User: The target is non-specific lipid-transfer protein P3 from grapevine (Vitis).

Its sequence: LSCGDVATQMASCINYLRGAGPLPAACCNGVKNLKNSATTTQDRRTACKCLISASKTISGVNFGLAAGLPAKCGVSIPYKISPSTNCDQVN

The starting minibinder, 87 residues long: DEEEEDEEGGESDEDIEEPVRELRRAYRNGLMGFARQVRRIMRRYPDKRRLRRILRRLARRFRNYPELHFVLNSNLYAVRMELAAEQ

Folding the sequences together gives this model.
């Protein structure tokens, strides 16, 4: 699992996370795919770090929407997509 | 979380026009094509410090395309972490 893979799965979510559009089905499919691809603790930590770091550099990301995104897609992940998340504590 | 990732001036320091053309062409196959081409570009630059600068400039070039910018910044973060681990 690489940051390129993580970004590809989540990229369709970005306009929603910026508050610029509706939540697309491709975004939810990406969230599900990311969860299913992250099968080890290291995969999940890597995904966490990639998402949070890149999203901090994107103008206008609403981290409230980001934190709620997995639930809106019906997907459970073991971390919150938030700038305050400690990815090294993710199991 | 080193703060030594400050921006470099002078856009001629790194020739990114060929990578930019390659990425635009790859995006014809959607975000997956774009992401695959980013990884191909990353393999072209084994010097991680140079790769960091290339990715940062690419991310800036595509900053008005949020999905593409996100893909590039995710890979830039990975390179930054590799460099920090080597220090």
């Amino acid at each position: 699992l690489s940051c390129g893979d993580v970004a590809t799965q989540m990229a369709s979510c970005i306009n929603y996370l910026r508050g610029a559009g509706p939540l697309p089905a491709a975004c939810c499919n990406g969230v599900k795919n990311l969860k299913n691809s992250a099968t080890t603790t290291q995969d999940r930590r890597t995904a966490c770090k990639c998402l949070i770091s890149a999203s901090k550099t994107i103008s206008g990301v609403n981290f409230g929407l980001a934190a709620g995104l997995p639930a809106k897609c019906g997907v459970s992940i073991p971390y919150k997509i938030s700038p305050s998340t400690n990815c090294d504590q993710v199991n | 979380d080193e703060e030594e990732e400050d921006e470099e001036g002078g856009e001629s320091d790194e020739d990114i026009e060929e990578p930019v053309r390659e990425l635009r062409r790859a995006y014809r196959n959607g975000l997956m094509g774009f992401a695959r081409q980013v990884r191909r570009i990353m393999r072209r630059y084994p010097d991680k410090r140079r790769l960091r600068r290339i990715l940062r400039r690419l991310a800036r070039r595509f900053r008005n395309y949020p999905e593409l910018h996100f893909v590039l910044n995710s890979n830039l973060y990975a390179v930054r972490m590799e460099l920090a681990a080597e220090q």

What does the site look like?

Advisor: It is mostly helical, with a nonpolar patch formed by target Ala7, Met10, Ala11, Ile14, Ala54 and Ile58. All structures and outcomes here are computed predictions, not laboratory measurements.

The binder's fourth helix sets Phe70 on that patch, while its Asn73 hydrogen-bonds to target Thr57. Its second helix meets target Thr8 and Ala11 and supplies Arg39 for a salt bridge to target Asp5.

User: Each trial mutates the parent, the best binder so far. What does P66Y/V71S do?

Advisor: Predicted binding is weaker. In the parent, Pro66 rests on target Arg18, and Val71 grazes target Ala7 and Ala11. The variant has no reliable pose, so its new contacts are unknown.

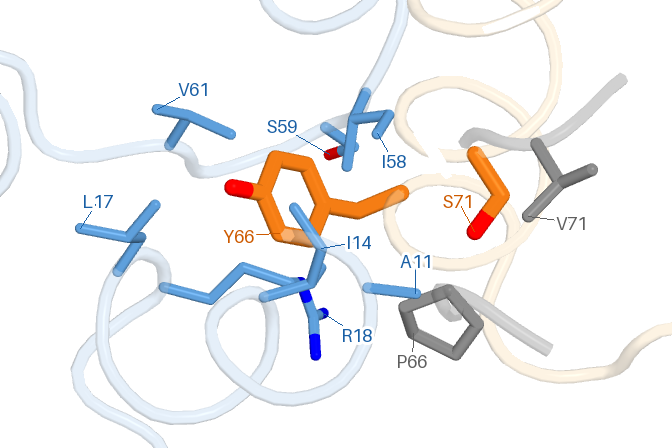
P66Y/V71S overlaid on the parent's pose near target Ala11 and Arg18, with old side chains gray, new ones orange and target residues blue. Only one of the repeated predictions is pictured each time, with dashes for its possible hydrogen bonds; the text goes by what most predictions agree on, which may be fewer bonds.

User: And H69M/F70T/V71W/S74Y?

Advisor: This set is predicted to be deleterious. Binder His69 originally meets target Ile58, and binder Ser74 meets target Ala7. The new arrangement is uncertain, but threonine may leave the patch underfilled while tryptophan and tyrosine crowd its edge.

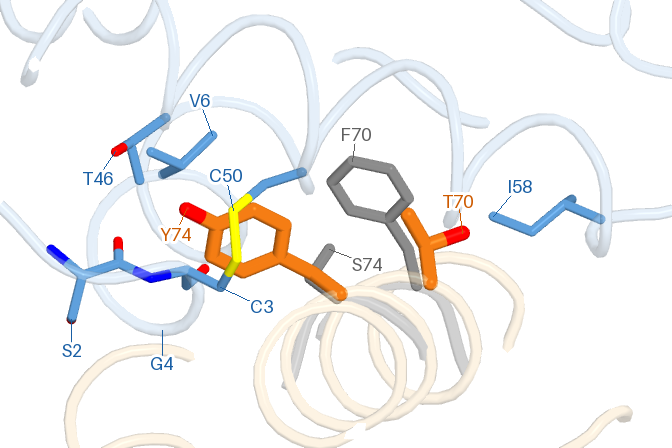
F70T and S74Y overlaid on the parent's pose near target Cys3, Val6 and Ile58.

User: How does M32L/P66Y/V71L/N73T fare?

Advisor: It is inferior by the score. The binder gives up Met32, which lies against target Thr8, and Asn73, whose hydrogen bond a shorter threonine might not reproduce. No dependable pose confirms that explanation.

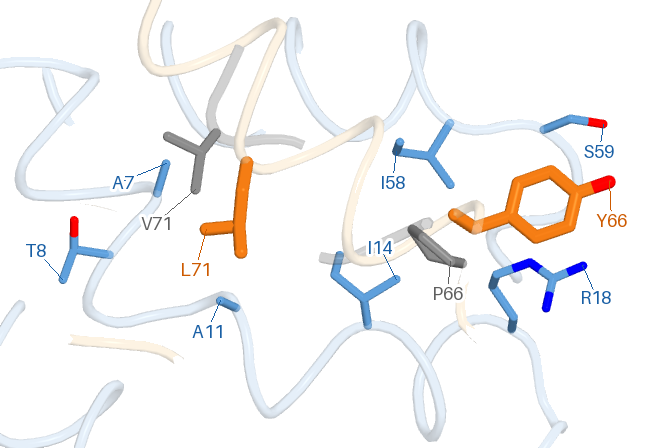
P66Y and V71L beside target Ala7, Ala11 and Arg18.

User: What about F70S/V71M?

Advisor: The pair is expected to reduce affinity. Its placement is unresolved, though a small, polar serine seems a poor substitute for a ring covering the target's nonpolar patch.

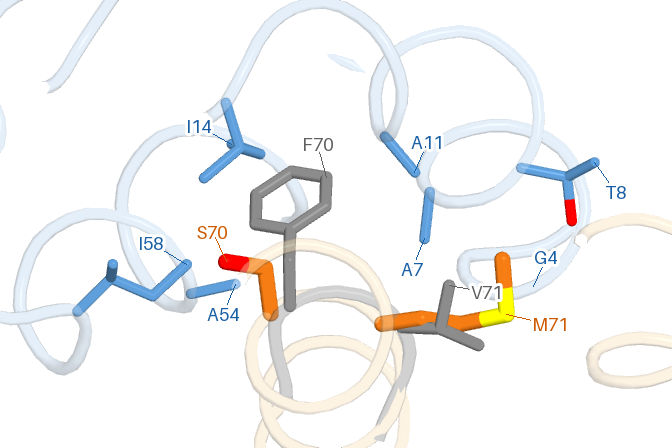
F70S/V71M superimposed on the parent's pose by target Ala7, Ile14 and Ile58.

User: What comes of R39N/H69Y/F70M/Y77F?

Advisor: Modelled binding is weaker, with no trustworthy pose. Neutral asparagine cannot keep the salt bridge to target Asp5, but the binder also loses its central ring and alters its contacts with target Ile58 and Ser53, so the cause stays open.

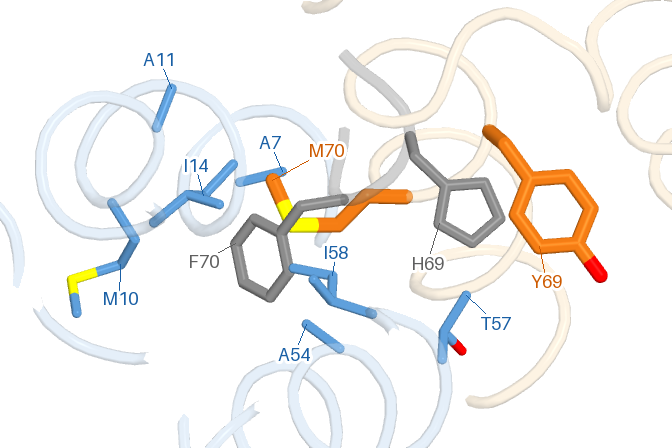
F70M and H69Y near target Met10, Thr57 and Ile58.

User: And P66V/E67Q/S74M?

Advisor: These mutations are predicted to be damaging. The parent's Glu67 only skims the target helix around Ala11 and Asn15. Methionine may be too large where binder Ser74 meets target Ala7, although the new contacts cannot be established.

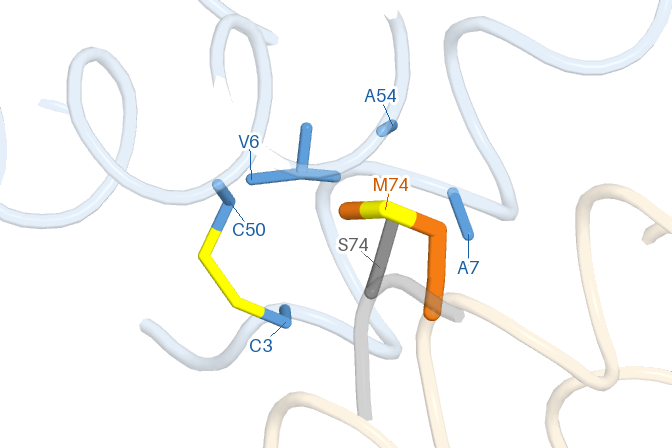
S74M beside target Cys3, Val6 and Ala7.

User: What does L31Y/F70L/Y77P give?

Advisor: A design that is inferior by the score and cannot be placed reliably. In the parent, Leu31 touches target Ala11 and Tyr77 touches target Ser53. Proline could distort the binder's fourth helix, and Leu70 offers less surface than phenylalanine.

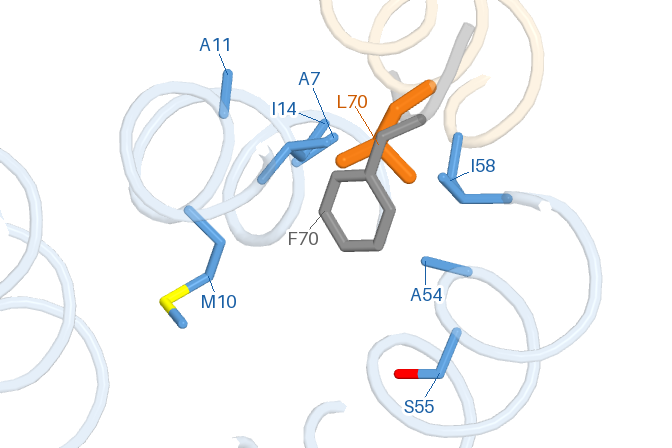
F70L among target Met10, Ile14 and Ala54.

User: How about M32Y/E67Q/Y77W?

Advisor: Predicted binding is weaker, so the start remains the parent. Bulkier side chains replace those facing target Thr8 and Ser53, but without a credible pose, crowding is only a guess.

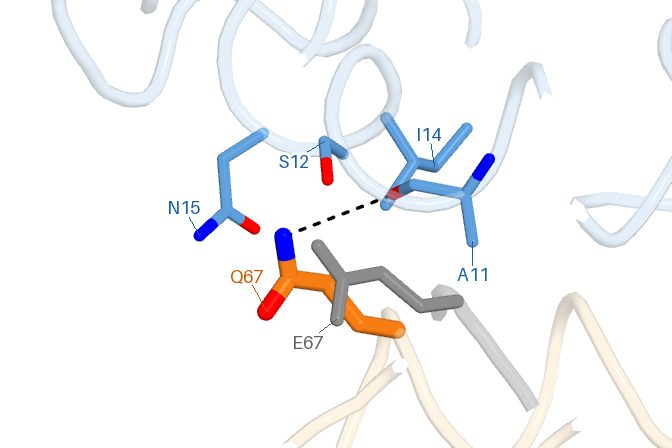
E67Q near target Ala11, Ser12 and Asn15.

User: And D1N/F70Y?

Advisor: This pair is predicted to be beneficial and becomes the parent. Binder Tyr70 covers the same patch as phenylalanine, keeping the ring and adding a hydroxyl. Binder residue 1, in a loop, makes no lasting target contact before or after. Tyrosine is therefore the likelier contributor, but it is not tested alone, and the unchanged contacts do not explain the gain.

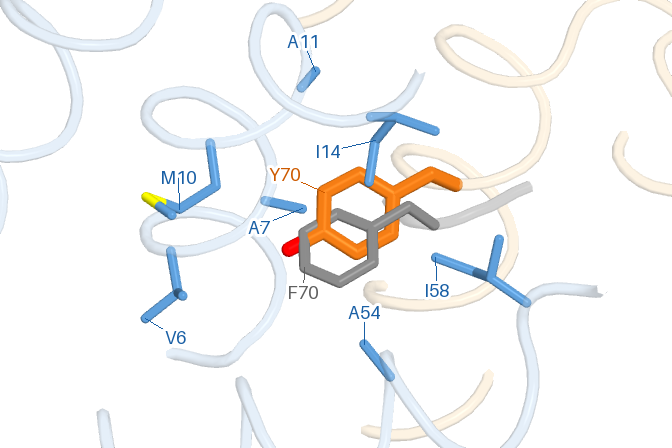
F70Y among target Ala7, Met10, Ala11, Ile14, Ala54 and Ile58.

User: What happens with L31M/E67K?

Advisor: Computed binding is much weaker. The parent's Leu31 lies on target Ala11 and Ser12, and its Glu67 also meets Ala11. The variant's pose is uncertain; losing leucine's branched shape or reversing the charge could disturb that region.

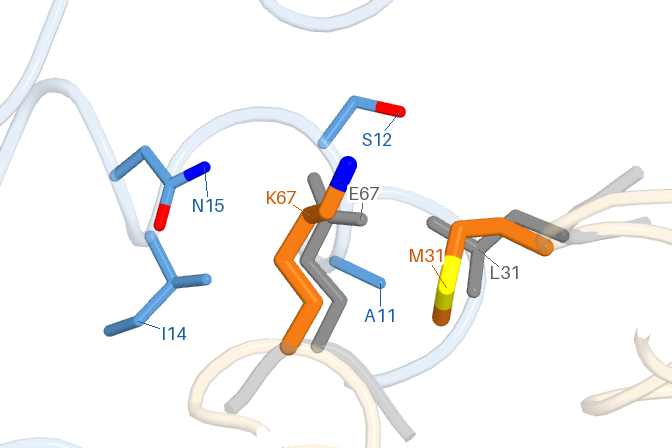
L31M/E67K beside target Ala11, Ser12 and Asn15.

User: And with M32R/P66I/N75Y?

Advisor: The result is far superior by the score and is carried forward. Binder Ile66 trades proline's contact with target Arg18 for target Ile14 and Ile58, plausibly extending the nonpolar packing. Binder Tyr75 settles on target Gly4, which asparagine only brushes; glycine's lack of a side chain can let a ring approach the backbone. Binder Arg32 touches target Thr8 more lightly than methionine does. No single mutation can take the credit.

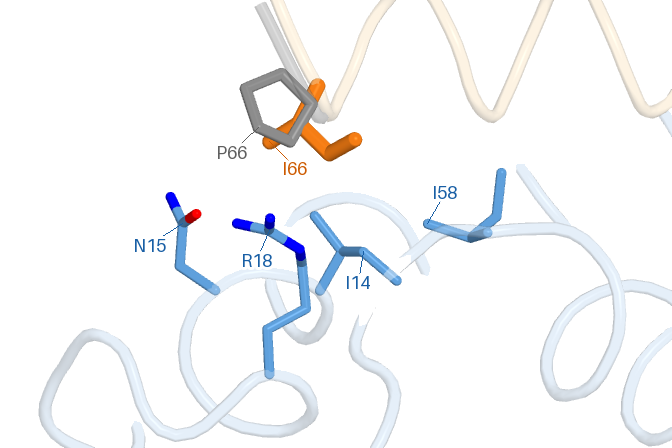
P66I near target Ile14, Arg18 and Ile58.

User: What does reverting two of those, I66P/Y75N, do?

Advisor: It is expected to reduce affinity sharply. Binder Pro66 returns to target Arg18, and binder Asn75 scarcely reaches target Gly4. The binder's Glu67 and Val71 also lose their packing on target Ala11 and Ala7, respectively. Ile66, Tyr75 or both apparently support this parent's wider interface.

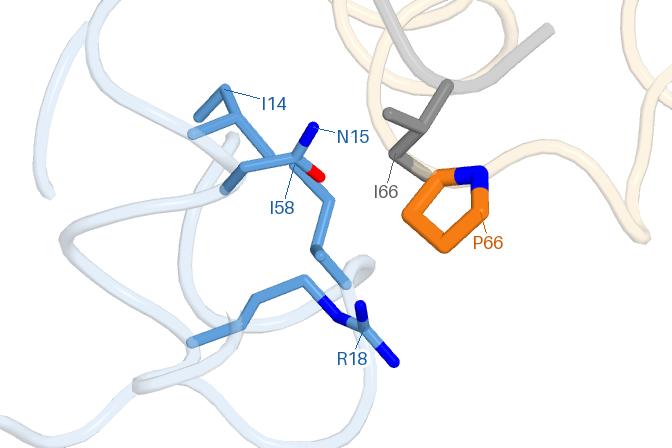
I66P near target Ile14, Arg18 and Ile58.

User: How does I66P/E67Q/Y70F/S74M compare?

Advisor: It is far inferior by the score. The binder loses Ile66 and the Tyr70 hydroxyl, while methionine adds bulk where Ser74 now meets target Cys3. No reliable pose helps to separate these effects.

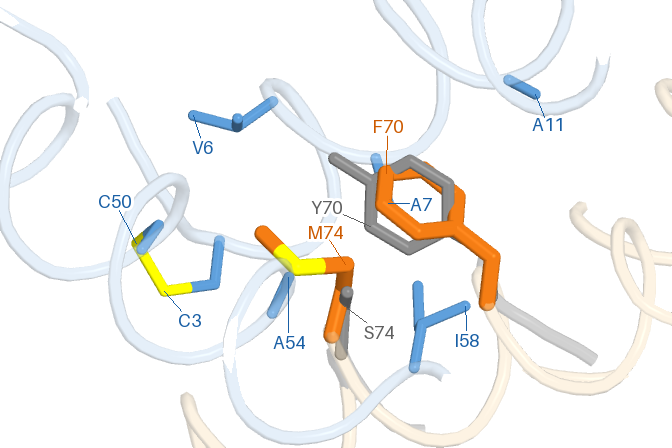
Y70F and S74M near target Cys3, Ala7 and Ala54.

User: What about R32M/Y75N?

Advisor: The pair is predicted to be strongly deleterious, and its placement is unclear. Losing the ring on target Gly4 may matter, as may changing the side chain beside target Thr8. Keeping binder Ile66 is not enough to preserve the gain.

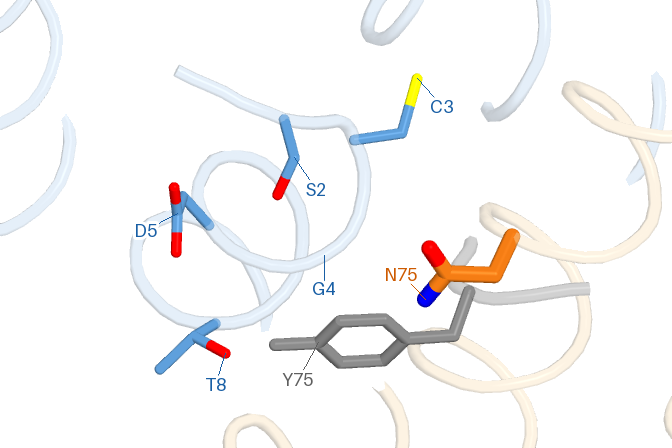
Y75N beside target Gly4, Asp5 and Thr8.

User: And L31Y/A35L/V71A/S74K?

Advisor: Predicted binding is far weaker. Binder side chains grow opposite target Ala11, Thr8 and Cys3, while the one on target Ala7 shrinks. That could spoil a close fit, but the variant's contacts remain unresolved.

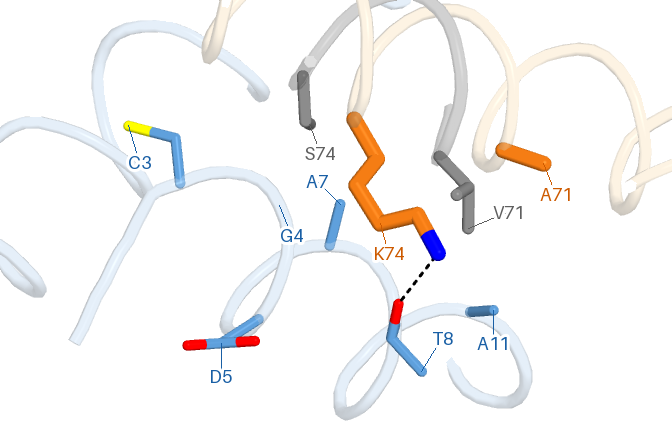
S74K and V71A near target Cys3, Ala7 and Ala11.

User: What does I66P/E67Q do?

Advisor: It is predicted to be highly damaging. Binder Gln67 keeps glutamate's contact with target Ala11, but binder Pro66 merely brushes target Ile14, Asn15 and Arg18. Losing isoleucine's packing, with nothing in exchange, is a plausible cause.

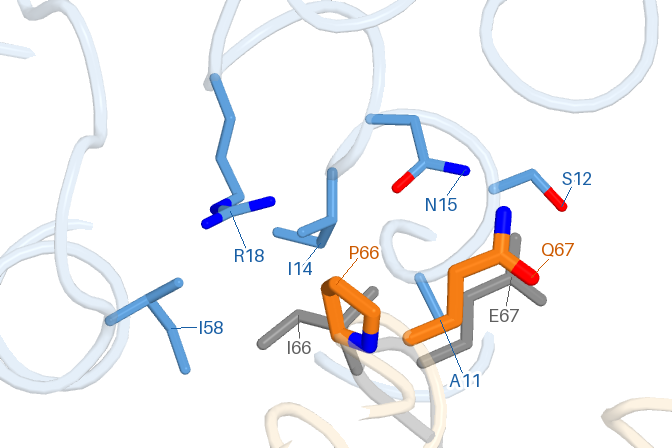
I66P/E67Q beside target Ala11, Ile14 and Arg18.

User: And A35L/I66P/E67Q/Y75N?

Advisor: This combination is expected to enhance affinity and becomes the parent. Binder Leu35 puts a larger nonpolar side chain than alanine on target Thr8. Binder Gln67 hydrogen-bonds to the backbone of target Ala11 and lies against target Asn15; its amide can donate a hydrogen bond, which charged glutamate cannot. The binder's Pro66 rests on target Arg18, and its Leu31 gains target Ser12, although packing on target Gly4 fades and binder Val71 loses its hold on target Ala7.

Both I66P/Y75N and I66P/E67Q fare badly on the same parent, so context matters. Leu35 may enable this arrangement, yet it also appears in the unsuccessful L31Y/A35L/V71A/S74K and is never tested alone.

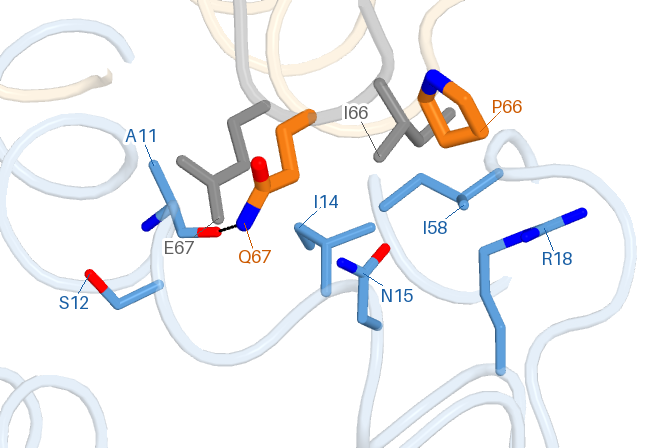
E67Q and I66P beside target Ala11, Asn15 and Arg18.

User: Which design ranks highest overall?

Advisor: That one, which differs from the start by D1N/M32R/A35L/E67Q/F70Y. Its predicted binding is much stronger than the start's, and its interface is modelled with confidence.

Its sequence: NEEEEDEEGGESDEDIEEPVRELRRAYRNGLRGFLRQVRRIMRRYPDKRRLRRILRRLARRFRNYPQLHYVLNSNLYAVRMELAAEQ

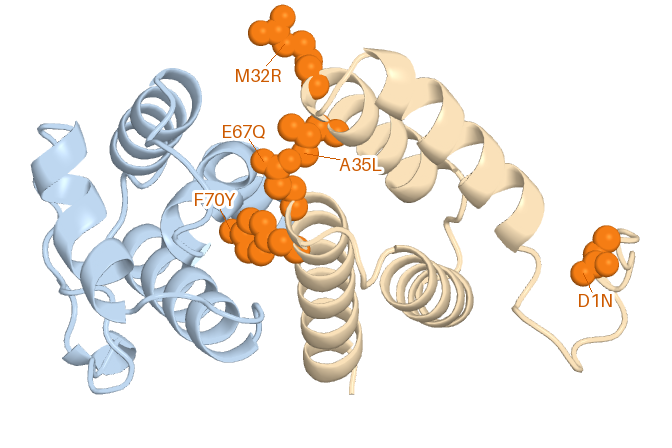
The whole final complex, with the target pale blue, the binder pale orange and side chains that differ from the start as orange spheres.

User: So what does this target want from a binder?

Advisor: The predictions favor an aromatic ring at binder position 70, tyrosine in the leading designs, over the target's nonpolar patch. Around it, they favor binder Leu31 on target Ala11 and Ser12, and a small Ser74 with an aromatic Tyr77 against target Cys3.

Two supporting arrangements score well. One pairs binder Ile66, on target Ile14 and Ile58, with binder Tyr75 over target Gly4. The higher-ranked one combines the binder's nonpolar Leu35, compact Pro66 and hydrogen-bonding Gln67, facing target Thr8, Arg18 and Ala11, respectively. Each is best treated as a set, since partial versions score poorly.

The predictions disfavor variants with a nonaromatic residue at binder position 70, bulk at 74, tyrosine at 66, or replacements for Leu31, Val71 or Tyr77. Those mutations always come with others, so each warning is an inference.